The target is a DUF397 domain-containing protein from Streptomyces.

Target sequence: MSSNSGKEILRDWQTPEGFQSSNDGSSCAAVRTYVDGSADLMSTIDPAGAVVPLTPGEWSAFKAAVKAGQYDIA

Starting binder sequence: MSAEEIIKEVIIEEGATPEEVEEFALQMKILIMMMEGEAKEVEKEKDPEAMKKFKKEVRKDMKDLIKIAKNQ

Co-folded model of the target and the binder:
Amino acid sequence: MSSNSGKEILRDWQTPEGFQSSNDGSSCAAVRTYVDGSADLMSTIDPAGAVVPLTPGEWSAFKAAVKAGQYDIA
Amino acid sequence: MSAEEIIKEVIIEEGATPEEVEEFALQMKILIMMMEGEAKEVEKEKDPEAMKKFKKEVRKDMKDLIKIAKNQ
């Protein structure tokens, strides 16, 4: 429900290649993290697309699942 | 079809089992919320090439989120 807008930013928008964007016009997802542990997620394809705010608990759970390999696909 | 169904198809095409799709609930929720608008527009167009392009974008976004999260 709540936006993370206005909170203290820990890391501004990050892509998998650090802060470099693709020059071939392909999209990438981006994440902005905040000092309180929350995060915003988006795709760079459509700037008018929704920014998905995650609570500190949600962002923490997603990171833990990824690091445990839960989303690794053969 | 709905945004949820499109995203499930992409995950299955990447090799996920139906059981893994159910376990990916948080990832699914994020992708659906992030791309729902585009999924609706692509479905409305009834253009297979637009759908194919959209699925490639979903796949890319899945992989990007995973990479960013692994590096946190």

All structures and outcomes here come from a structure prediction model, and none has been tested experimentally.

What happens when the starting binder takes E23A, M33G, D61N and K67L? Predicted binding is stronger, and this becomes the working design. In helix 3, Asn61 keeps the aspartate's hydrogen bond to the target's Ser43 and adds bonds to Ser27 and the Ala29 backbone. An amide can donate as well as accept, which may suit this polar patch, though no mutation is tested alone. Leu67 lies against target Pro16 as the lysine did, while the smaller Ala23 and Gly33 make little contact.

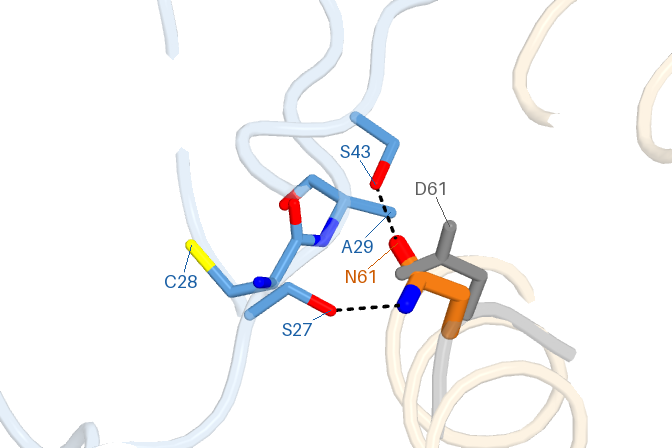
D61N beside target Ser27, Cys28, Ala29 and Ser43, with the old side chain gray, the new one orange and the target's residues blue. Dashes in these pictures mark polar contacts in a single prediction; a bond that most other predictions lack is treated as absent in the text.

How does the working design respond to Q27V, K60R and D64F? Predicted affinity decreases, so it stays as it is. Phe64 reaches the target's Phe19 but gives up the aspartate's hydrogen bond to the Ala29 backbone, and Arg60 loses the lysine's bond to the Ser27 backbone. Val27 keeps target Phe62 but loses Tyr71. The extra nonpolar surface probably fails to repay the missing hydrogen bonds.

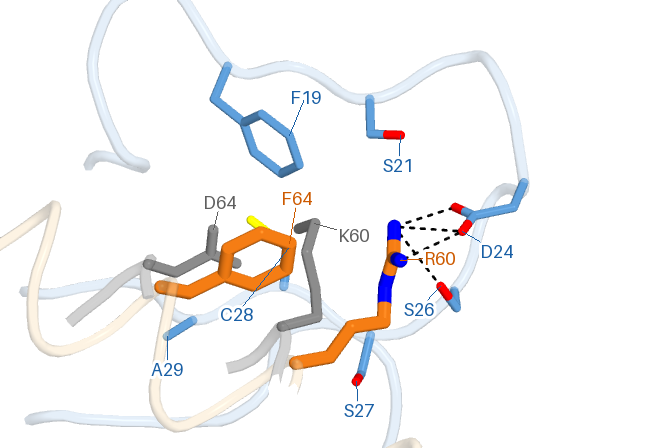
D64F and K60R near target Phe19, Ser26, Ser27, Cys28 and Ala29.

What about I11V and E14V in helix 1, together with K70I? The modelled interaction gets much weaker, and the mutations are dropped. Val11 loses a faint contact with the target's Ile73, Val14 shifts from Ile73 to Tyr71, and Ile70 still meets Val66. These small changes hardly explain the loss. One possibility is that β-branched residues, which favor helices less, unsettle the binder.

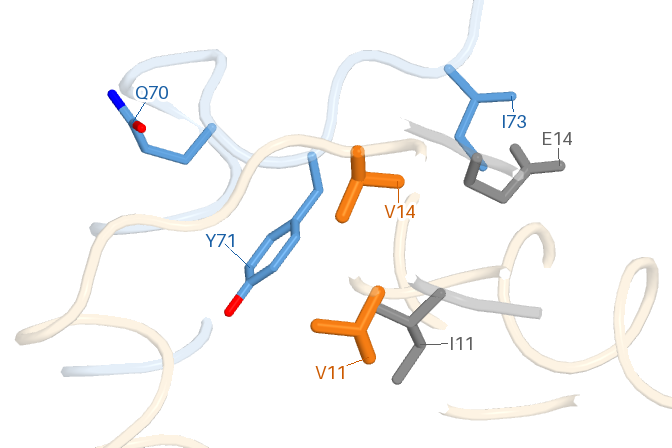
E14V and I11V near target Gln70, Tyr71 and Ile73, with the old binder laid onto the new pose.

Suppose the mutations are F24W, M34F and N61D. What follows? The predicted effect is strongly negative, and none is kept. Returning to Asp61 removes the hydrogen bonds to the target's Ser27 and Ala29, consistent with the amide being useful. However, Phe34 also trades target Ser43 for Ala50 and Val52, and Trp24 loses Gln70, so the larger rings may share the cost.

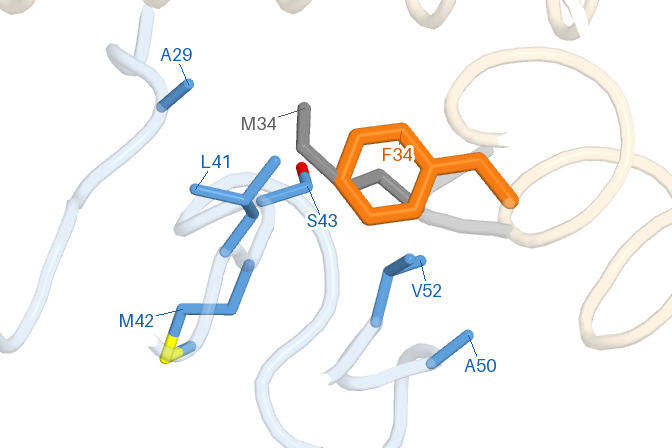
M34F among target Leu41, Met42, Ser43, Ala50 and Val52.

Where do A25G, Q27L, N61P and K70E lead? Predicted binding is weaker, leaving the working design unchanged. Pro61 rests against the target's Cys28 and Ile45 but makes none of the asparagine's hydrogen bonds. Leu27 and Glu70 keep their predecessors' partners, and Gly25 is off the interface. Proline and glycine both tend to destabilize helices, which may add to the damage.

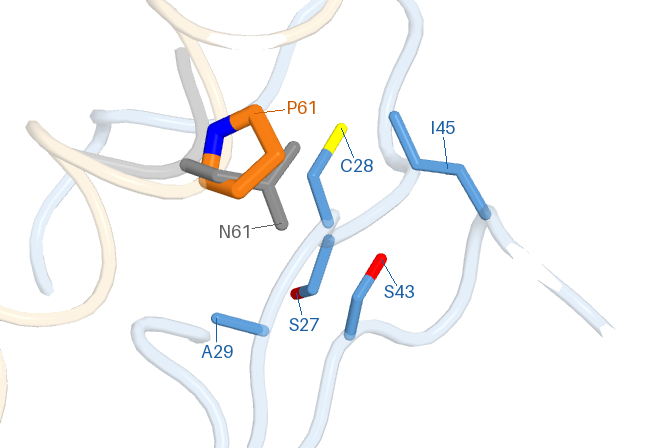
N61P beside target Ser27, Cys28, Ala29, Ser43 and Ile45.

What comes of I30S, E57Q and Q72K? Predicted affinity falls sharply, with no reliable placement of the binder, and the design is discarded. New contacts cannot be read. In the working design, Ile30 sits among the target's Leu41, Leu54 and Phe62, a hydrophobic cluster that a small, polar serine would probably fill poorly. Glu57 and Gln72 hydrogen-bond to target Ser27 and Gln14 respectively, and those bonds may suffer too.

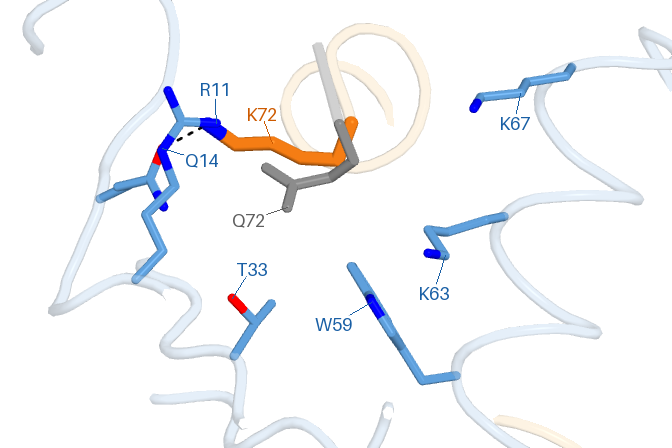
Q72K with target Arg11, Gln14, Trp59 and Lys63.

How do G33K, M35F and N61I fare? The modelled interaction gets weaker, so they are left behind. Ile61 stays close to the target's Ser27, Ala29 and Ser43, but its hydrocarbon side chain cannot hydrogen-bond to them, a plausible cost. Phe35 loses the methionine's contact with target Ile45, and Lys33's firmer contact with Val52 does not rescue the design.

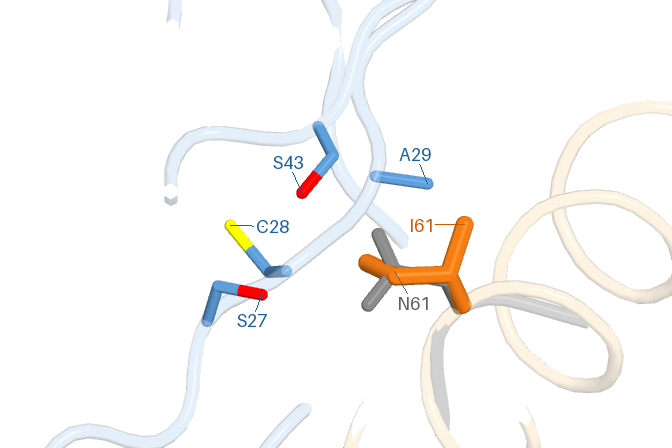
N61I beside target Ser27, Cys28, Ala29 and Ser43.

What is the effect of M35R, E57D and L65A? Predicted binding is much weaker, and the working design stands. Leu65 fills the space between the target's Ala29, Leu41 and Phe62, whereas alanine only grazes Ala29 and Phe62, probably leaving a cavity. The shorter Asp57 loses the glutamate's hydrogen bonds to target Ser27. Arg35 gains one to Ser43 but gives up Ile45.

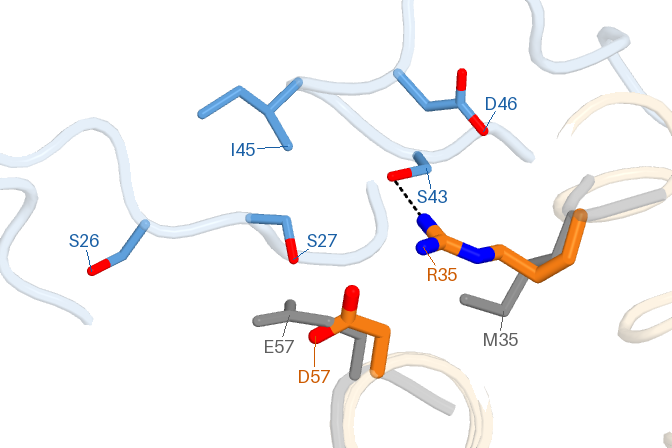
E57D and M35R near target Ser26, Ser27, Ser43 and Ile45.

And if the binder takes A16G, E57Q, K60L and L67F? The predicted effect is negative, and the set is rejected. Neither Gln57 nor Leu60 keeps its predecessor's hydrogen bonding to the target's Ser27, again suggesting that this loop prefers polar partners. In the binder's own loop, Gly16 loses contact with target Ile73. Phe67 simply takes over the contact with Pro16.

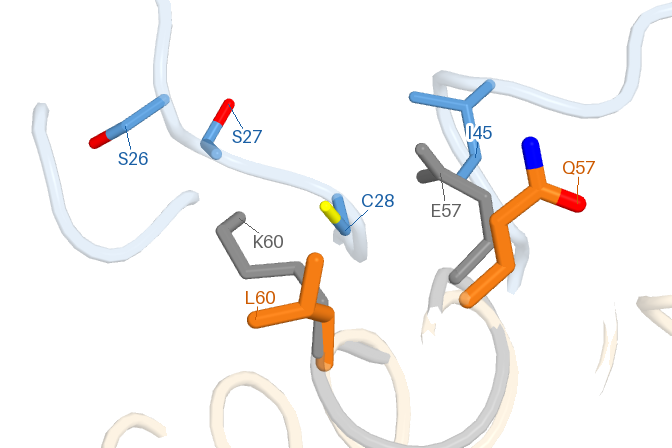
E57Q and K60L near target Ser26, Ser27, Cys28 and Ile45.

What do F24S, N61Y, D64N and K70N do together? Predicted affinity decreases, so none is adopted. Tyr61 still hydrogen-bonds to the target's Ser27 and Ser43 but misses the Ala29 backbone, while Asn64 preserves the aspartate's bond to that backbone. Ser24 surrenders most of the phenylalanine's contact with target Gln70, Tyr71 and Ile73, and Asn70 only brushes Val66. The loss may be spread over several sites.

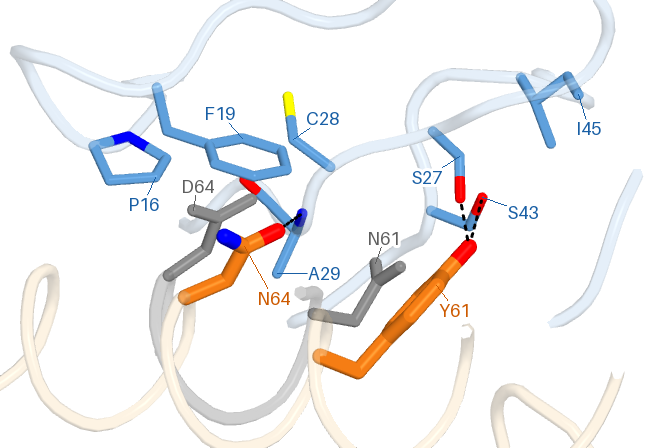
D64N and N61Y near target Pro16, Phe19, Ser27, Ala29 and Ser43.

How does helix 3 take E57S, K60T and I68Q? The modelled interaction weakens greatly, and the working design is retained. Ser57 and Thr60 are polar but seem too short to keep the hydrogen bonds to the target's Ser27. Gln68 gains bonds to the backbone of target Gln14 and Thr15, yet loses Ala30 and puts an amide beside Pro16 and Val31, where isoleucine is probably the better match.

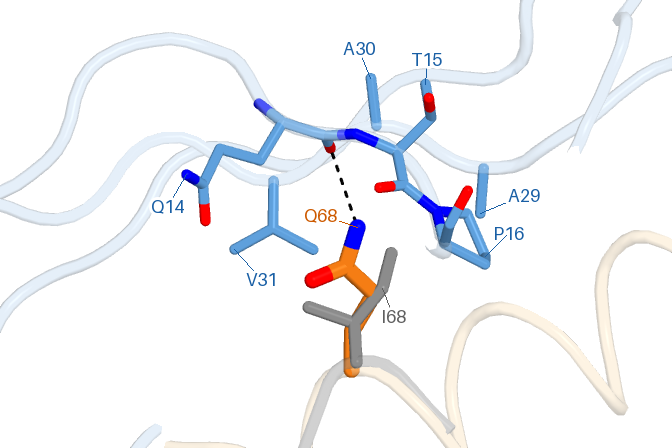
I68Q among target Gln14, Thr15, Pro16, Ala30 and Val31.

What results from E20N, E36S and E38L? Predicted affinity increases, and all three enter the working design. Asn20, in a loop, now touches the target's Gln70 and forms a backbone hydrogen bond with it. Leu38 offers target Ile45 a nonpolar partner in place of a glutamate near Asp46, while Ser36 makes no lasting contact. Shedding negative charge may also help against this acidic target. The gain comes even though binder Phe24 loses target Tyr71 and Ile73.

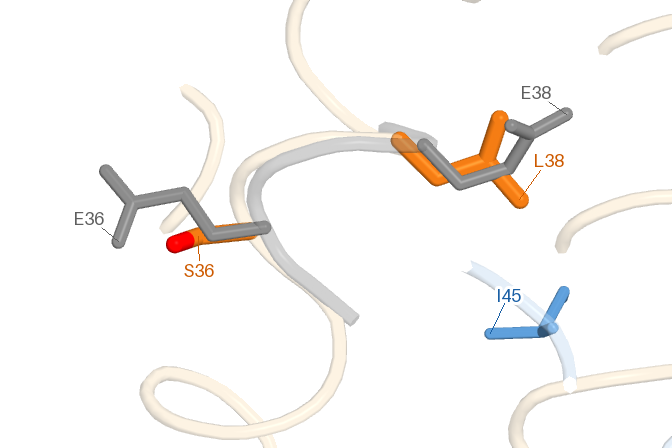
E38L and E36S with target Ile45.

Starting from that design, what do Q27F, S36K, A50E and A69V bring? Predicted binding is weaker, and they are not carried forward. Val69 adds the target's Trp59 to the alanine's partners, Phe62, Lys63 and Val66, but binder Gln72 loses Trp59 and Lys63. The larger side chain may be crowding a snug site. Phe27 gains target Phe62, Lys36 gains Ala50 and a backbone bond to Asp46, and Glu50 stays off the interface, so added contacts are no guarantee.

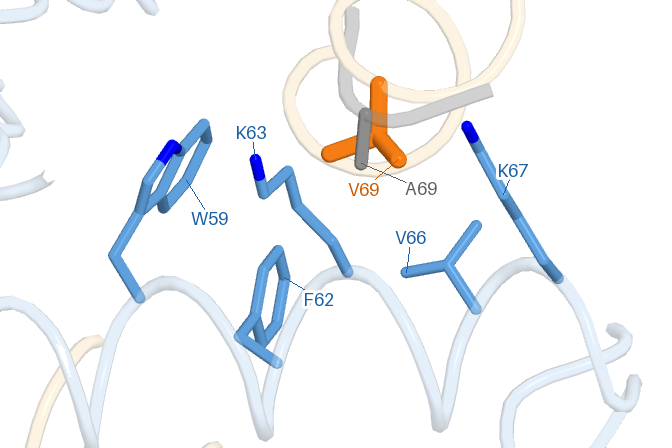
A69V among target Trp59, Phe62, Lys63 and Val66.

What happens with A16I, K52R and K70E? The predicted effect is positive, making this the working design. Ile16 meets the target's Ile73 as the alanine did, with more hydrophobic surface to offer. Glu70 keeps target Val66, and Arg52 has no regular partner on the target. Binder Lys29 newly reaches target Val52 and Leu54. The contacts do not single out a cause, but K70E also appeared in a losing design, a reminder that grouped mutations can mask one another.

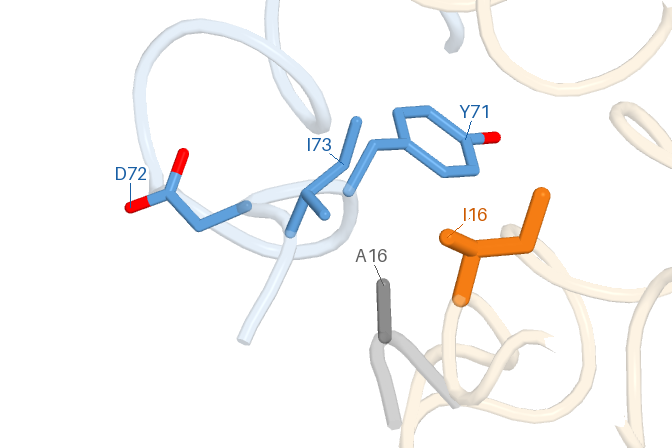
A16I near target Tyr71, Asp72 and Ile73.

How does the binder respond to P18Y, R59W, M62W and A69N? The modelled interaction gets far weaker, with no dependable bound arrangement, and the mutations are discarded. In the working design, Pro18 lies against the target's Gln70 and Tyr71, Met62 against Phe62 and Tyr71, and Ala69 against Phe62, Lys63 and Val66. Bulky rings and a larger, polar residue at binder position 69 could disrupt this fit, but no new contacts are available to confirm it.

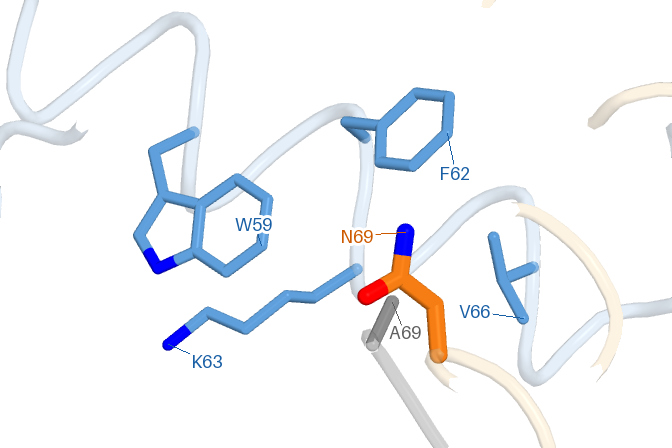
A69N near target Trp59, Phe62, Lys63 and Val66, with the variant laid onto the earlier design's pose.

What about A23G, L26F, L65A and Q72L? Predicted affinity drops steeply, so the working design holds. Ala65 again all but loses the target's Ala29, Leu41 and Phe62, supporting the need for bulk there. Gly23 loses the backbone hydrogen bond to target Tyr71, and Leu72 loses the bond to Gln14. Phe26 keeps target Phe62 but exchanges Glu58 and Ala61 for Leu54.

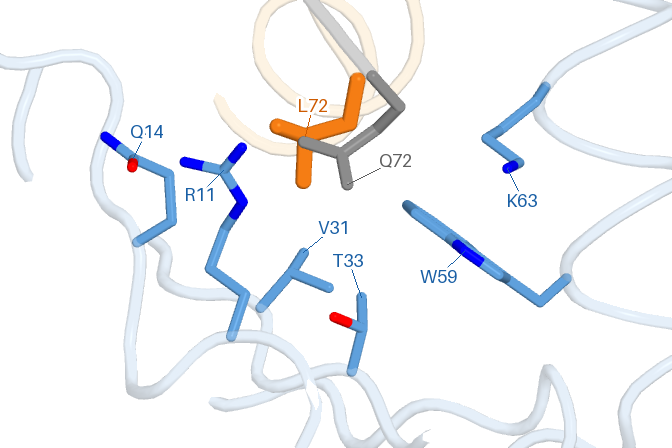
Q72L near target Arg11, Gln14, Trp59 and Lys63.

Where do I11M, Q27L and L65I leave the binder? Predicted binding is about the same, and the working design is not replaced. Ile65 loses the target's Ala29 but holds Leu41 and Phe62, suggesting that a hydrophobic side chain of leucine's size is enough. Leu27 adds target Phe62 to Tyr71, and Met11 stays clear of the target.

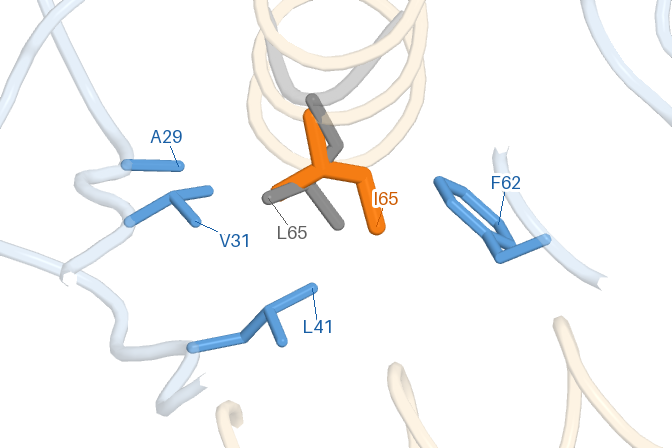
L65I among target Ala29, Val31, Leu41 and Phe62.

What is the result of G37Q, L38N and R59Q? The predicted effect is strongly negative, and none is retained. Asn38 replaces the leucine's nonpolar contact with the target's Ile45 with a hydrogen bond to its backbone, possibly a poor trade. Gln37 keeps the backbone bond to target Asp46 and adds Ala48, while Gln59 loses a faint contact with Ile73. These local changes only partly account for so large a drop.

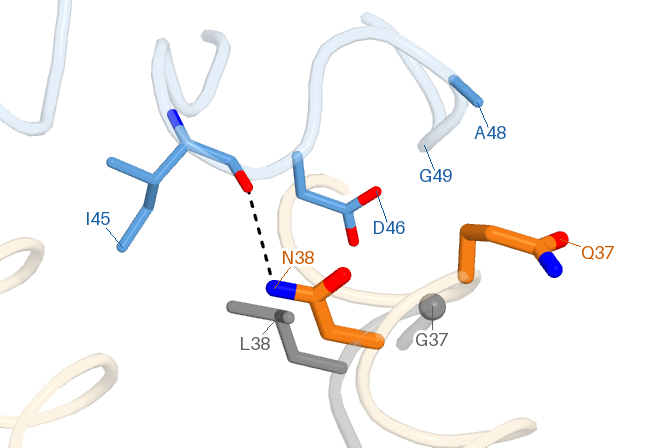
L38N and G37Q beside target Ile45, Asp46, Ala48 and Gly49.

How do A23W, N61Y and K63D turn out? Predicted binding is much weaker, and the working design is kept. Trp23 adds the target's Ala65 but loses the backbone hydrogen bond to Tyr71, and binder Asn20 lets go of target Gln70, as though the ring wedges this region apart. Tyr61 retains the bond to target Ser43 and gains Ile45, and Asp63 is off the interface.

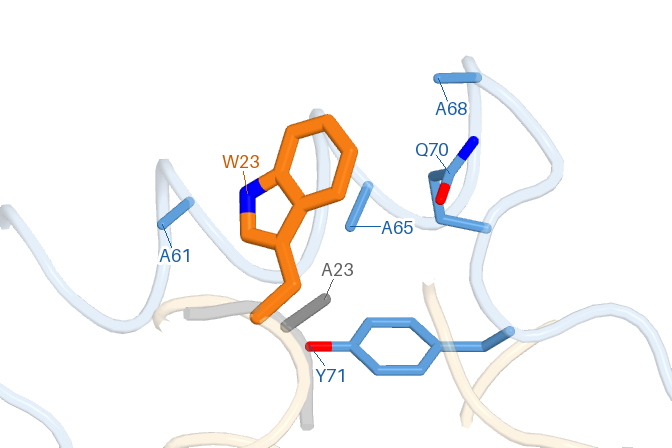
A23W near target Ala61, Ala65, Gln70 and Tyr71.

The best design overall carries A16I, E20N, E23A, M33G, E36S, E38L, K52R, D61N, K67L and K70E. Its predicted binding is far stronger than that of the starting binder, and its interface is modelled with confidence.

Final binder sequence: MSAEEIIKEVIIEEGITPENVEAFALQMKILIGMMSGLAKEVEKEKDPEAMRKFKKEVRKNMKDLILIAENQ

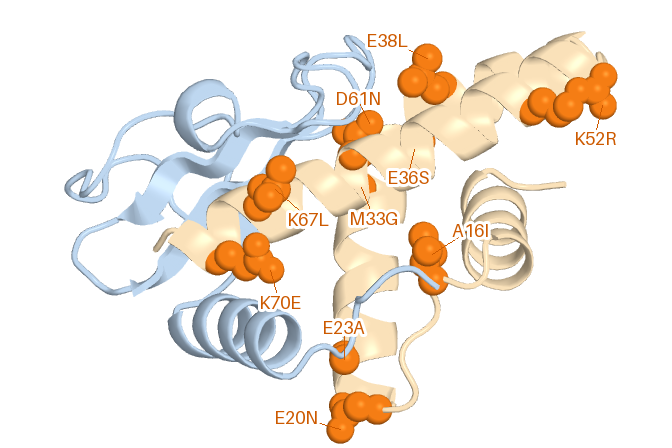
The final complex, with the target pale blue, the binder pale orange and the side chains that differ from the start shown as orange spheres.

What does this target want from a binder? Because the mutations come in groups, each preference is an inference. The predictions favor a hydrophobic center, with binder Leu26, Ile30, Met34, Met62 and Leu or Ile at 65 covering the target's Leu41, Leu54 and Phe62. Around it, they favor binder Ile68 against target Pro16 and Val31, Leu38 against Ile45, and Ile16 against Ile73. Alanine appears to suit binder position 23, beside target Tyr71, and position 69, beside Phe62 and Val66.

Along the target's stretch from Ser26 to Ala29 and at Ser43, the predictions favor polar side chains of the right reach: binder Glu57, Lys60, Asn61 and Asp64. Binder Asn20 and Gln72 add hydrogen bonds at the edges, to target Gln70 and Gln14. The predictions argue against shrinking binder positions 30 and 65, enlarging 23 and 69, putting polar residues at 38 and 68, and exchanging the polar group in helix 3 for shorter or nonpolar side chains.